The target was a bacterial six-bladed beta-propeller: MSVIVGSGDCKYELVDSWPSMPRYWEFTIASDVYVNSKDEIHVFSRGLHPLTIWDKDGNFISSWGEGTFSNNEHGIYITKEDTIWLVDSWYHIATEHNPDGTLIRTIGNKLQPSETYNGLPFNMPTGLTISSKGDIFISDGYGNKRVHKFDSNGELIKSWGTFGDKESQFAIVHNLEFDSNDRLYVCDRENNRIQIFDDEGNYLEEWNDLLMPGDLWIKDDVVYVCEQTEAGGVSIWTTSGDLITRWNGDRGPGKGTVISGHGICVDSEGSIYVAELAPAARVQKFKKI

The starting design was a helical minibinder of 91 residues: MTLEELFEEADEDLLDIANEILREVEELQDKSKDKTMSRIEIFRELQELMDEVEKEMKEELEEDDDGDEIIKKLIEELIQYISEVMSELFP

The target site was built largely from loops and short helices. It offered aromatic and hydrophobic residues (W90, Y117, M124, Y142, F163, I172) alongside charged ones (E115, K145, R189, E190). The binder met it with helix 3, helix 4 and a short C-terminal tail. All structures and binding effects described here were computed, not measured.

## Variant 1: I79N, E84D, S87P

On binder helix 4, I79 grazed target Y117, E84 rested on target M124, and S87 hydrogen-bonded to target W90 while touching M124 and Y142. The prediction was that these changes greatly weakened binding, so the starting design stayed. No reliable pose emerged. Proline may have distorted the helix, although its effect was not isolated.

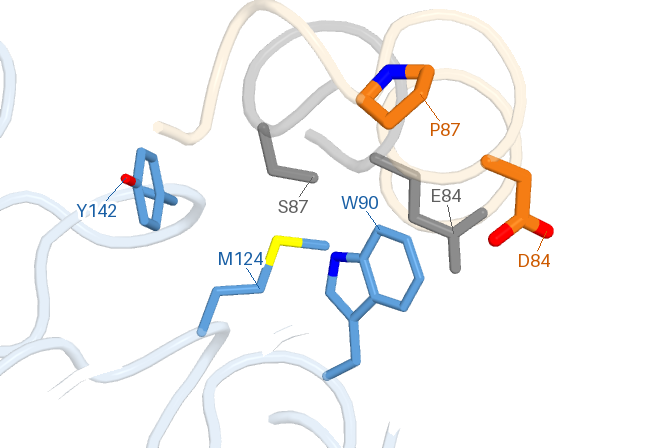
S87P and E84D, laid onto the earlier pose near target W90, M124 and Y142, with old side chains gray, new ones orange and target residues blue. Here and below, any dashes link polar atoms that lie close in one sampled model; only those that persist from model to model count as bonds in the text.

## Variant 2: Q47L, E76R, Q80W

Binder Q47 hydrogen-bonded to target Y117 and touched F163, E76 sat near the like-charged target E115, and Q80 touched target P113 and bonded to N123. Computation placed the variant below the starting design. It could not be positioned with confidence, but losing both glutamines' hydrogen bonds was a plausible cost.

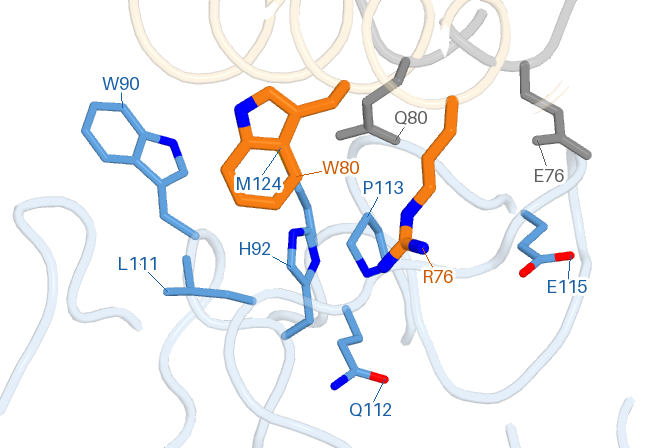
Q80W and E76R near target H92, P113, E115 and M124.

## Variant 3: E54Y, E76M, P91E

Binder E54 grazed target Y117 and E76 lay near target E115, while the terminal P91 touched target L277 and bonded through its backbone to R189 and Q228. With these changes, the target was expected to find the binder a looser partner, and they were dropped. The pose was too uncertain to explain why.

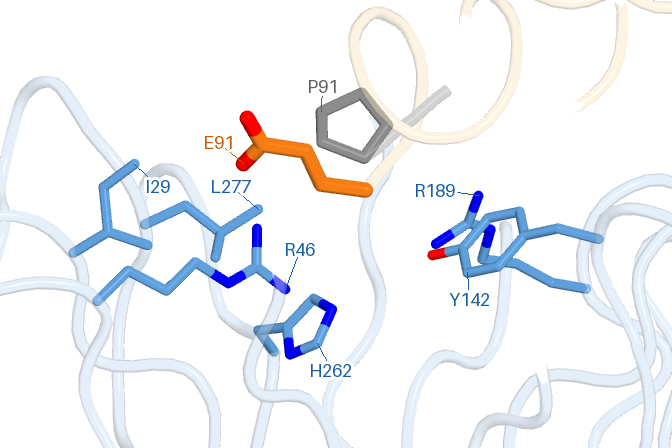
P91E near target R189, H262 and L277.

## Variant 4: R39W, R44F, S87Y

Binder R39 formed a salt bridge with target E190, close to R189 and M212. Binder R44 skimmed target F163 and D165, and S87 bonded to target W90. The changes were predicted to be strongly unfavorable, and no dependable pose was found. Losing the salt bridge or crowding position 87 could have contributed.

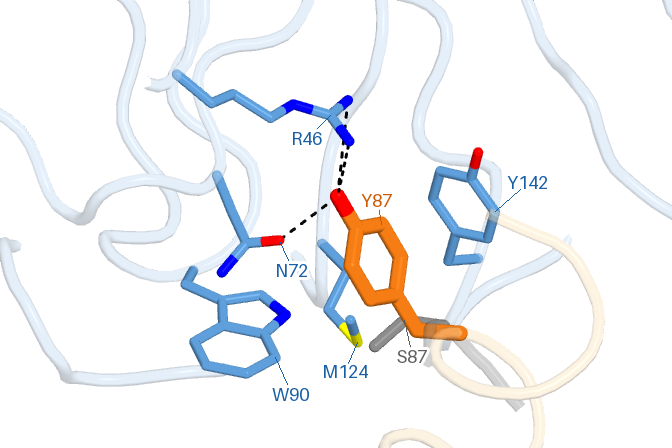
S87Y among target R46, N72, W90, M124 and Y142.

## Variant 5: Q47E

On binder helix 3, Q47 hydrogen-bonded to target Y117 and lay against F163. The modelling suggested that Q47E strengthened binding, making this the best design so far. Glutamate kept both contacts and added a salt bridge to target K145, while binder I79 settled against target T116. The likely benefit was a complementary charge on a side chain of nearly the same shape.

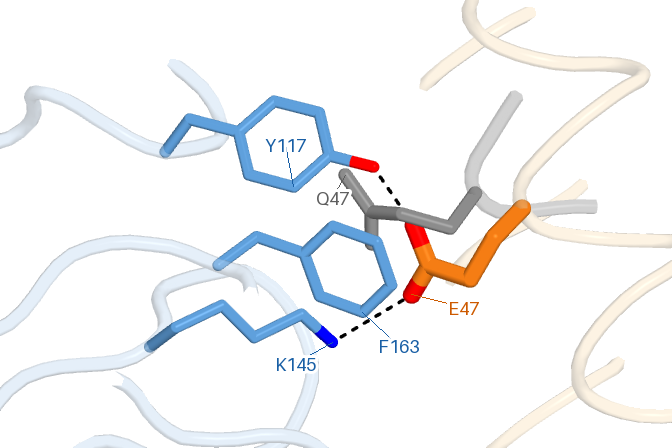
Q47E beside target Y117, K145 and F163.

## Variant 6: I40H, E76R, S83N

Binder I40 touched target M212, E76 now had no steady contact, and S83 brushed target T116, M124 and G143. Predicted binding rose above that of the Q47E design, and all three changes were carried forward.

R76 formed a salt bridge with target E115, N83 hydrogen-bonded to target T116, and H40 only grazed target E190. The charge reversal and asparagine's longer reach probably helped, though their shares could not be separated.

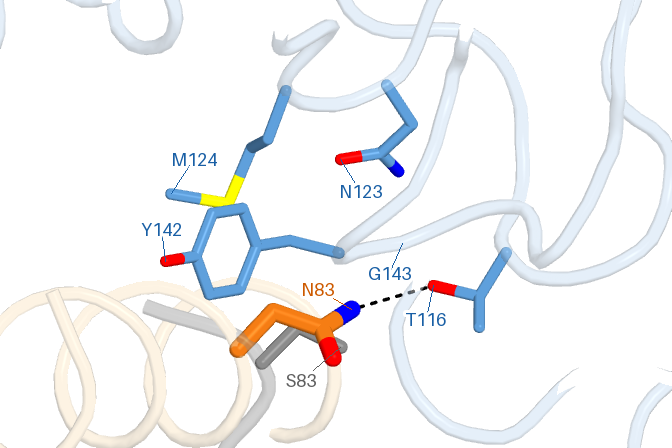
S83N among target T116, N123, M124 and G143.

## Variant 7: R39D, R76V, Q80H

Binder R39 and R76 paired with target E190 and E115 respectively, and Q80 contacted target P113 and N123. Built this way, the binder was predicted to be a far looser partner than variant 6. It had no trustworthy pose. Removing both salt bridges, and putting an acid near target E190, probably spoiled the charge match.

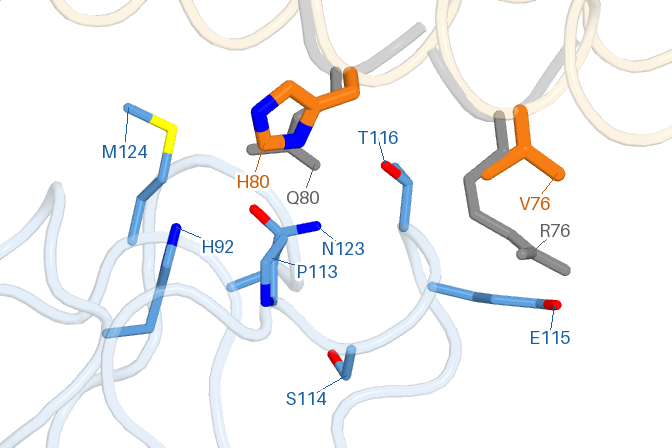
Q80H and R76V, laid onto the earlier pose near target P113, E115 and N123.

## Variant 8: E47Y, M86L, P91F

Binder E47 engaged target Y117, K145 and F163, and M86 skimmed target Y142 and I172. Binder P91 touched target L277, with backbone bonds to H174, R189 and Q228. The combination was computed to be highly unfavorable and was discarded. No clear pose remained, but tyrosine could not have kept the K145 salt bridge, and phenylalanine may have crowded the tail.

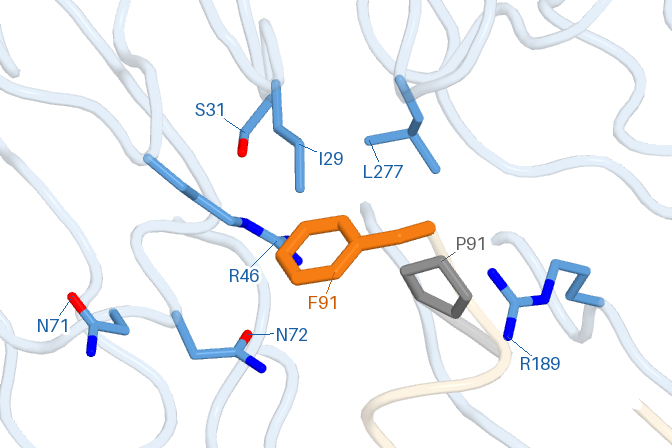
P91F, laid onto the earlier pose near target R46, R189 and L277.

## Variant 9: F43L, V53A, S87Q

Binder F43 nestled against target F163, A171, I172 and E190, V53 had no steady target contact, and S87 met target W90 and Y142. The changes were expected to weaken binding, so variant 6 stood.

L43 kept the same partners, and Q87 bonded to target N72 and W90. Other contacts appeared, but binder R39 lost target M212, and I79 and N83 lost target T116. Perhaps the smaller A53 altered how the binder's helices packed together.

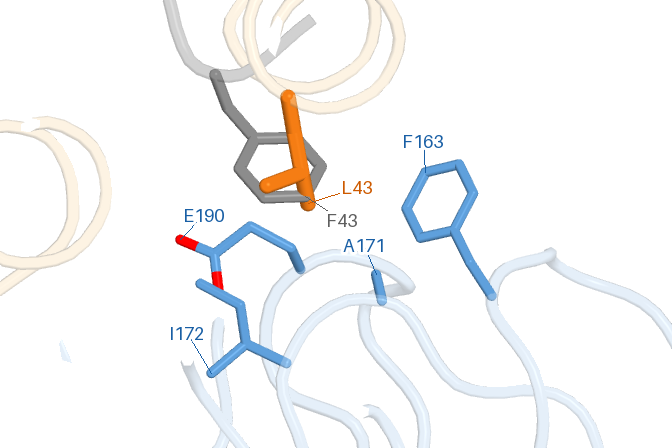
F43L against target F163, A171, I172 and E190.

## Variant 10: F43L, M50K, D51V

On binder helix 3, F43 occupied the patch around target F163, M50 brushed target Y117, and D51 had no steady target contact. The calculation put this variant above the best design so far, which it replaced.

L43 covered the same patch, K50 hydrogen-bonded to the backbone of target G143, and V51 remained uninvolved. Binder E47 now also leaned on target K145, and N83 engaged target N123 and M124, although binder I79 and E88 lost contacts. Lysine's long reach to a backbone carbonyl plausibly helped, but no single change could be credited.

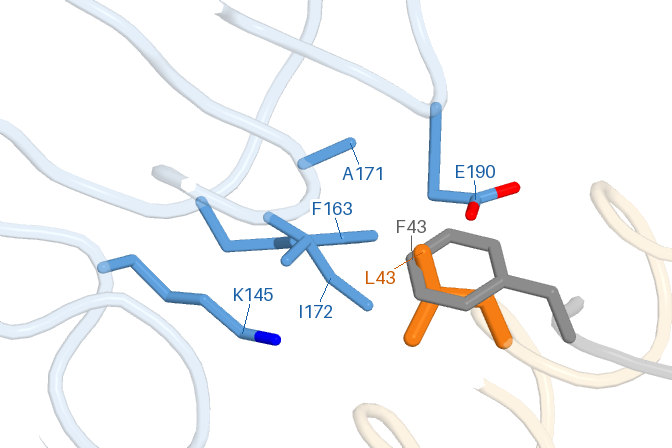
F43L with target K145, F163, A171, I172 and E190.

## Variant 11: L61V, E84F, F90Y

Binder L61 had no steady target contact and E84 rested on target M124. Binder F90 lay against target I172 and E190, with backbone bonds to Y142 and R189. In the model, the target found this an essentially unchanged partner, and variant 10 was kept. F84 touched target W90 instead, and Y90 preserved the contacts of F90, suggesting that its hydroxyl added little.

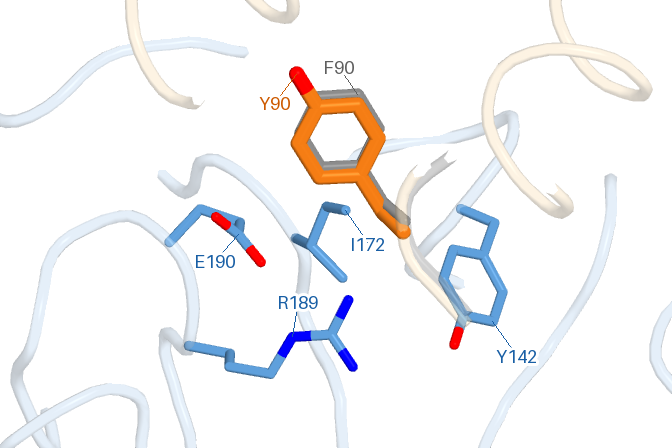
F90Y near target Y142, I172, R189 and E190.

## Variant 12: E54R, R76H, Q80L

Binder E54 lay against target Y117, R76 paired with target E115, and Q80 touched target P113 and bonded to N123. These changes were unfavorable for predicted binding. R54 lost its target contact, while H76 and L80 merely touched target P113. Nonpolar contact apparently did not make up for the lost salt bridge and hydrogen bond.

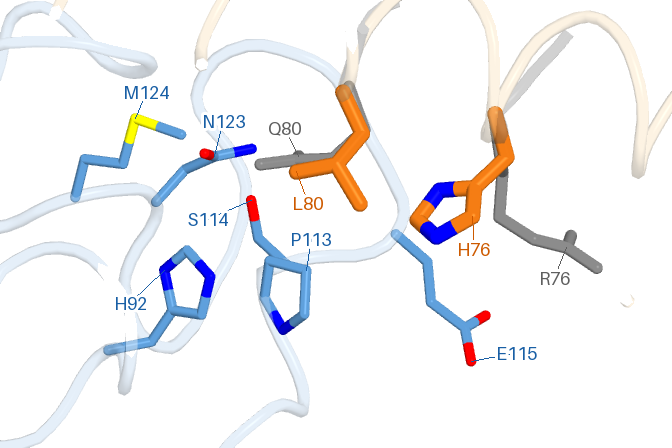
Q80L and R76H near target P113, E115 and N123.

## Variant 13: E54M, N83Y, S87Y

Binder E54 touched target Y117, while N83 and S87 flanked target M124 and bonded to N123 and W90 respectively. The forecast was much weaker binding than for variant 10.

M54 touched target T116 and Y117, Y83 kept the N123 bond, and Y87 reached target R46 and N72. However, binder Q80 and E84 lost their contacts. The bulky rings may have levered helix 4 out of place, gaining local contacts at their neighbors' expense.

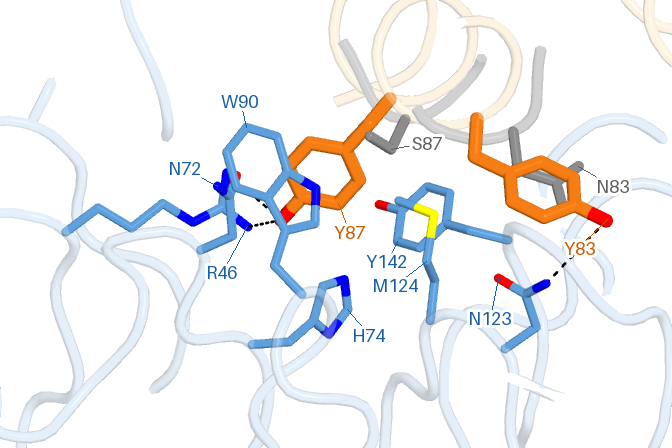
S87Y and N83Y among target R46, N72, W90, N123 and M124.

## Variant 14: Q29A, S87Q, F90Y

Q29, on binder helix 2, had no steady target contact. Binder S87 met target W90 and M124, and F90 lay on target I172 and E190. Computed binding was about level with variant 10, which was retained.

Q87 bonded to target N72 and W90, while Y90 lost the backbone bond to target Y142, and binder L43 and E84 shed some packing. Gains and losses may have cancelled. With S87Q and F43L each tolerated in other combinations, V53A became the likeliest suspect in variant 9.

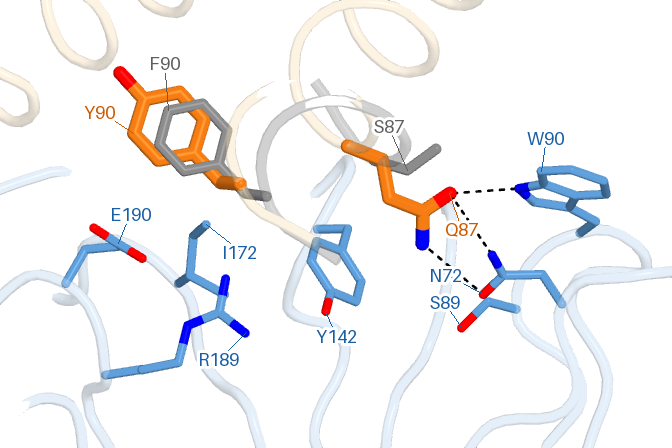
F90Y and S87Q near target N72, W90, Y142, I172 and R189.

## Variant 15: D65P, I75K, P91Q

Binder D65 and I75 lacked steady target contacts, while P91 touched target L277 and bonded to R189 and Q228. The altered binder was expected to be about as tight a partner as before, and it was not adopted. P65 stayed clear of the target and K75 grazed target E115. Q91 lost L277 but kept the backbone bonds and added one to target Y142, so proline itself seemed dispensable.

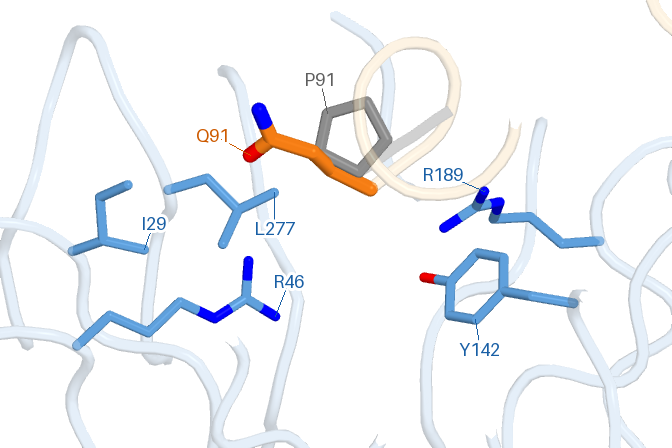
P91Q near target Y142, R189 and L277.

## Variant 16: I79V, S87A, F90Y

Binder I79 had no steady target contact, S87 bonded to target W90 and touched M124, and F90 sat against target I172 and E190. The changes were roughly neutral for predicted binding and were not kept. V79 gained no contact, Y90 behaved like F90, and A87 still touched target M124. The hydrogen bond to W90 was gone, suggesting that it mattered little.

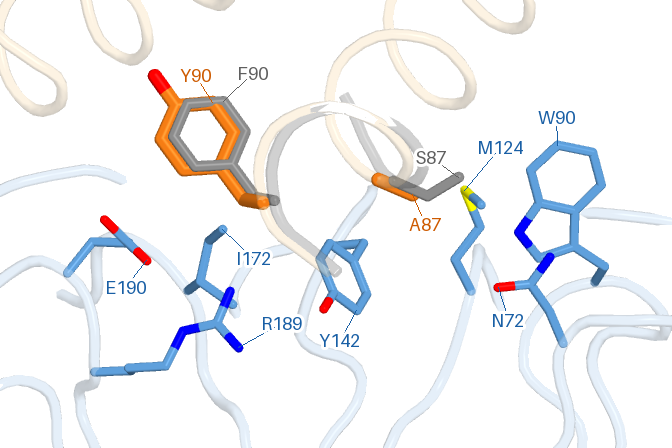
F90Y and S87A near target W90, M124, Y142 and I172.

## What the target favored

Variant 10 was the best design overall, with predicted binding far better than at the start and a confidently modelled interface. It carried I40H, F43L, Q47E, M50K, D51V, E76R and S83N.

Its sequence was: MTLEELFEEADEDLLDIANEILREVEELQDKSKDKTMSRHEILRELEELKVEVEKEMKEELEEDDDGDEIIKKLIRELIQYINEVMSELFP

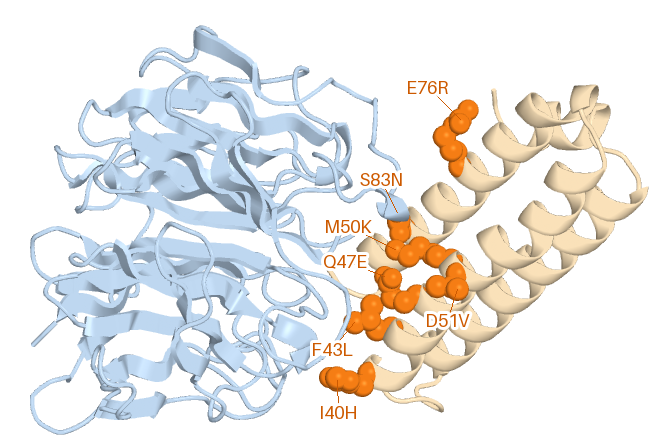
The final complex, with the target pale blue, the binder pale orange and side chains that differ from the start as orange spheres.

The predictions favored complementary charges: binder E47 against target K145, R76 against target E115, and R39 against target E190. Only Q47E was tested alone, making it the firmest lesson. They also favored hydrogen-bonding side chains, with binder K50 reaching the backbone of target G143, and the amides of Q80 and N83 meeting target N123.

For packing, leucine or phenylalanine at binder position 43 suited the patch around target F163 and I172. The tail accepted phenylalanine or tyrosine at 90 and proline or glutamine at 91, with its backbone bonded to target R189 and Q228. Binder position 87 accommodated small serine or alanine, or flexible glutamine.

The predictions disfavored variants that removed the salt bridges, replaced binder Q80, or introduced proline at 87, tyrosine at 83 or 87, or phenylalanine or glutamate at 91. Each of those changes came with others, so its individual cost remained an inference.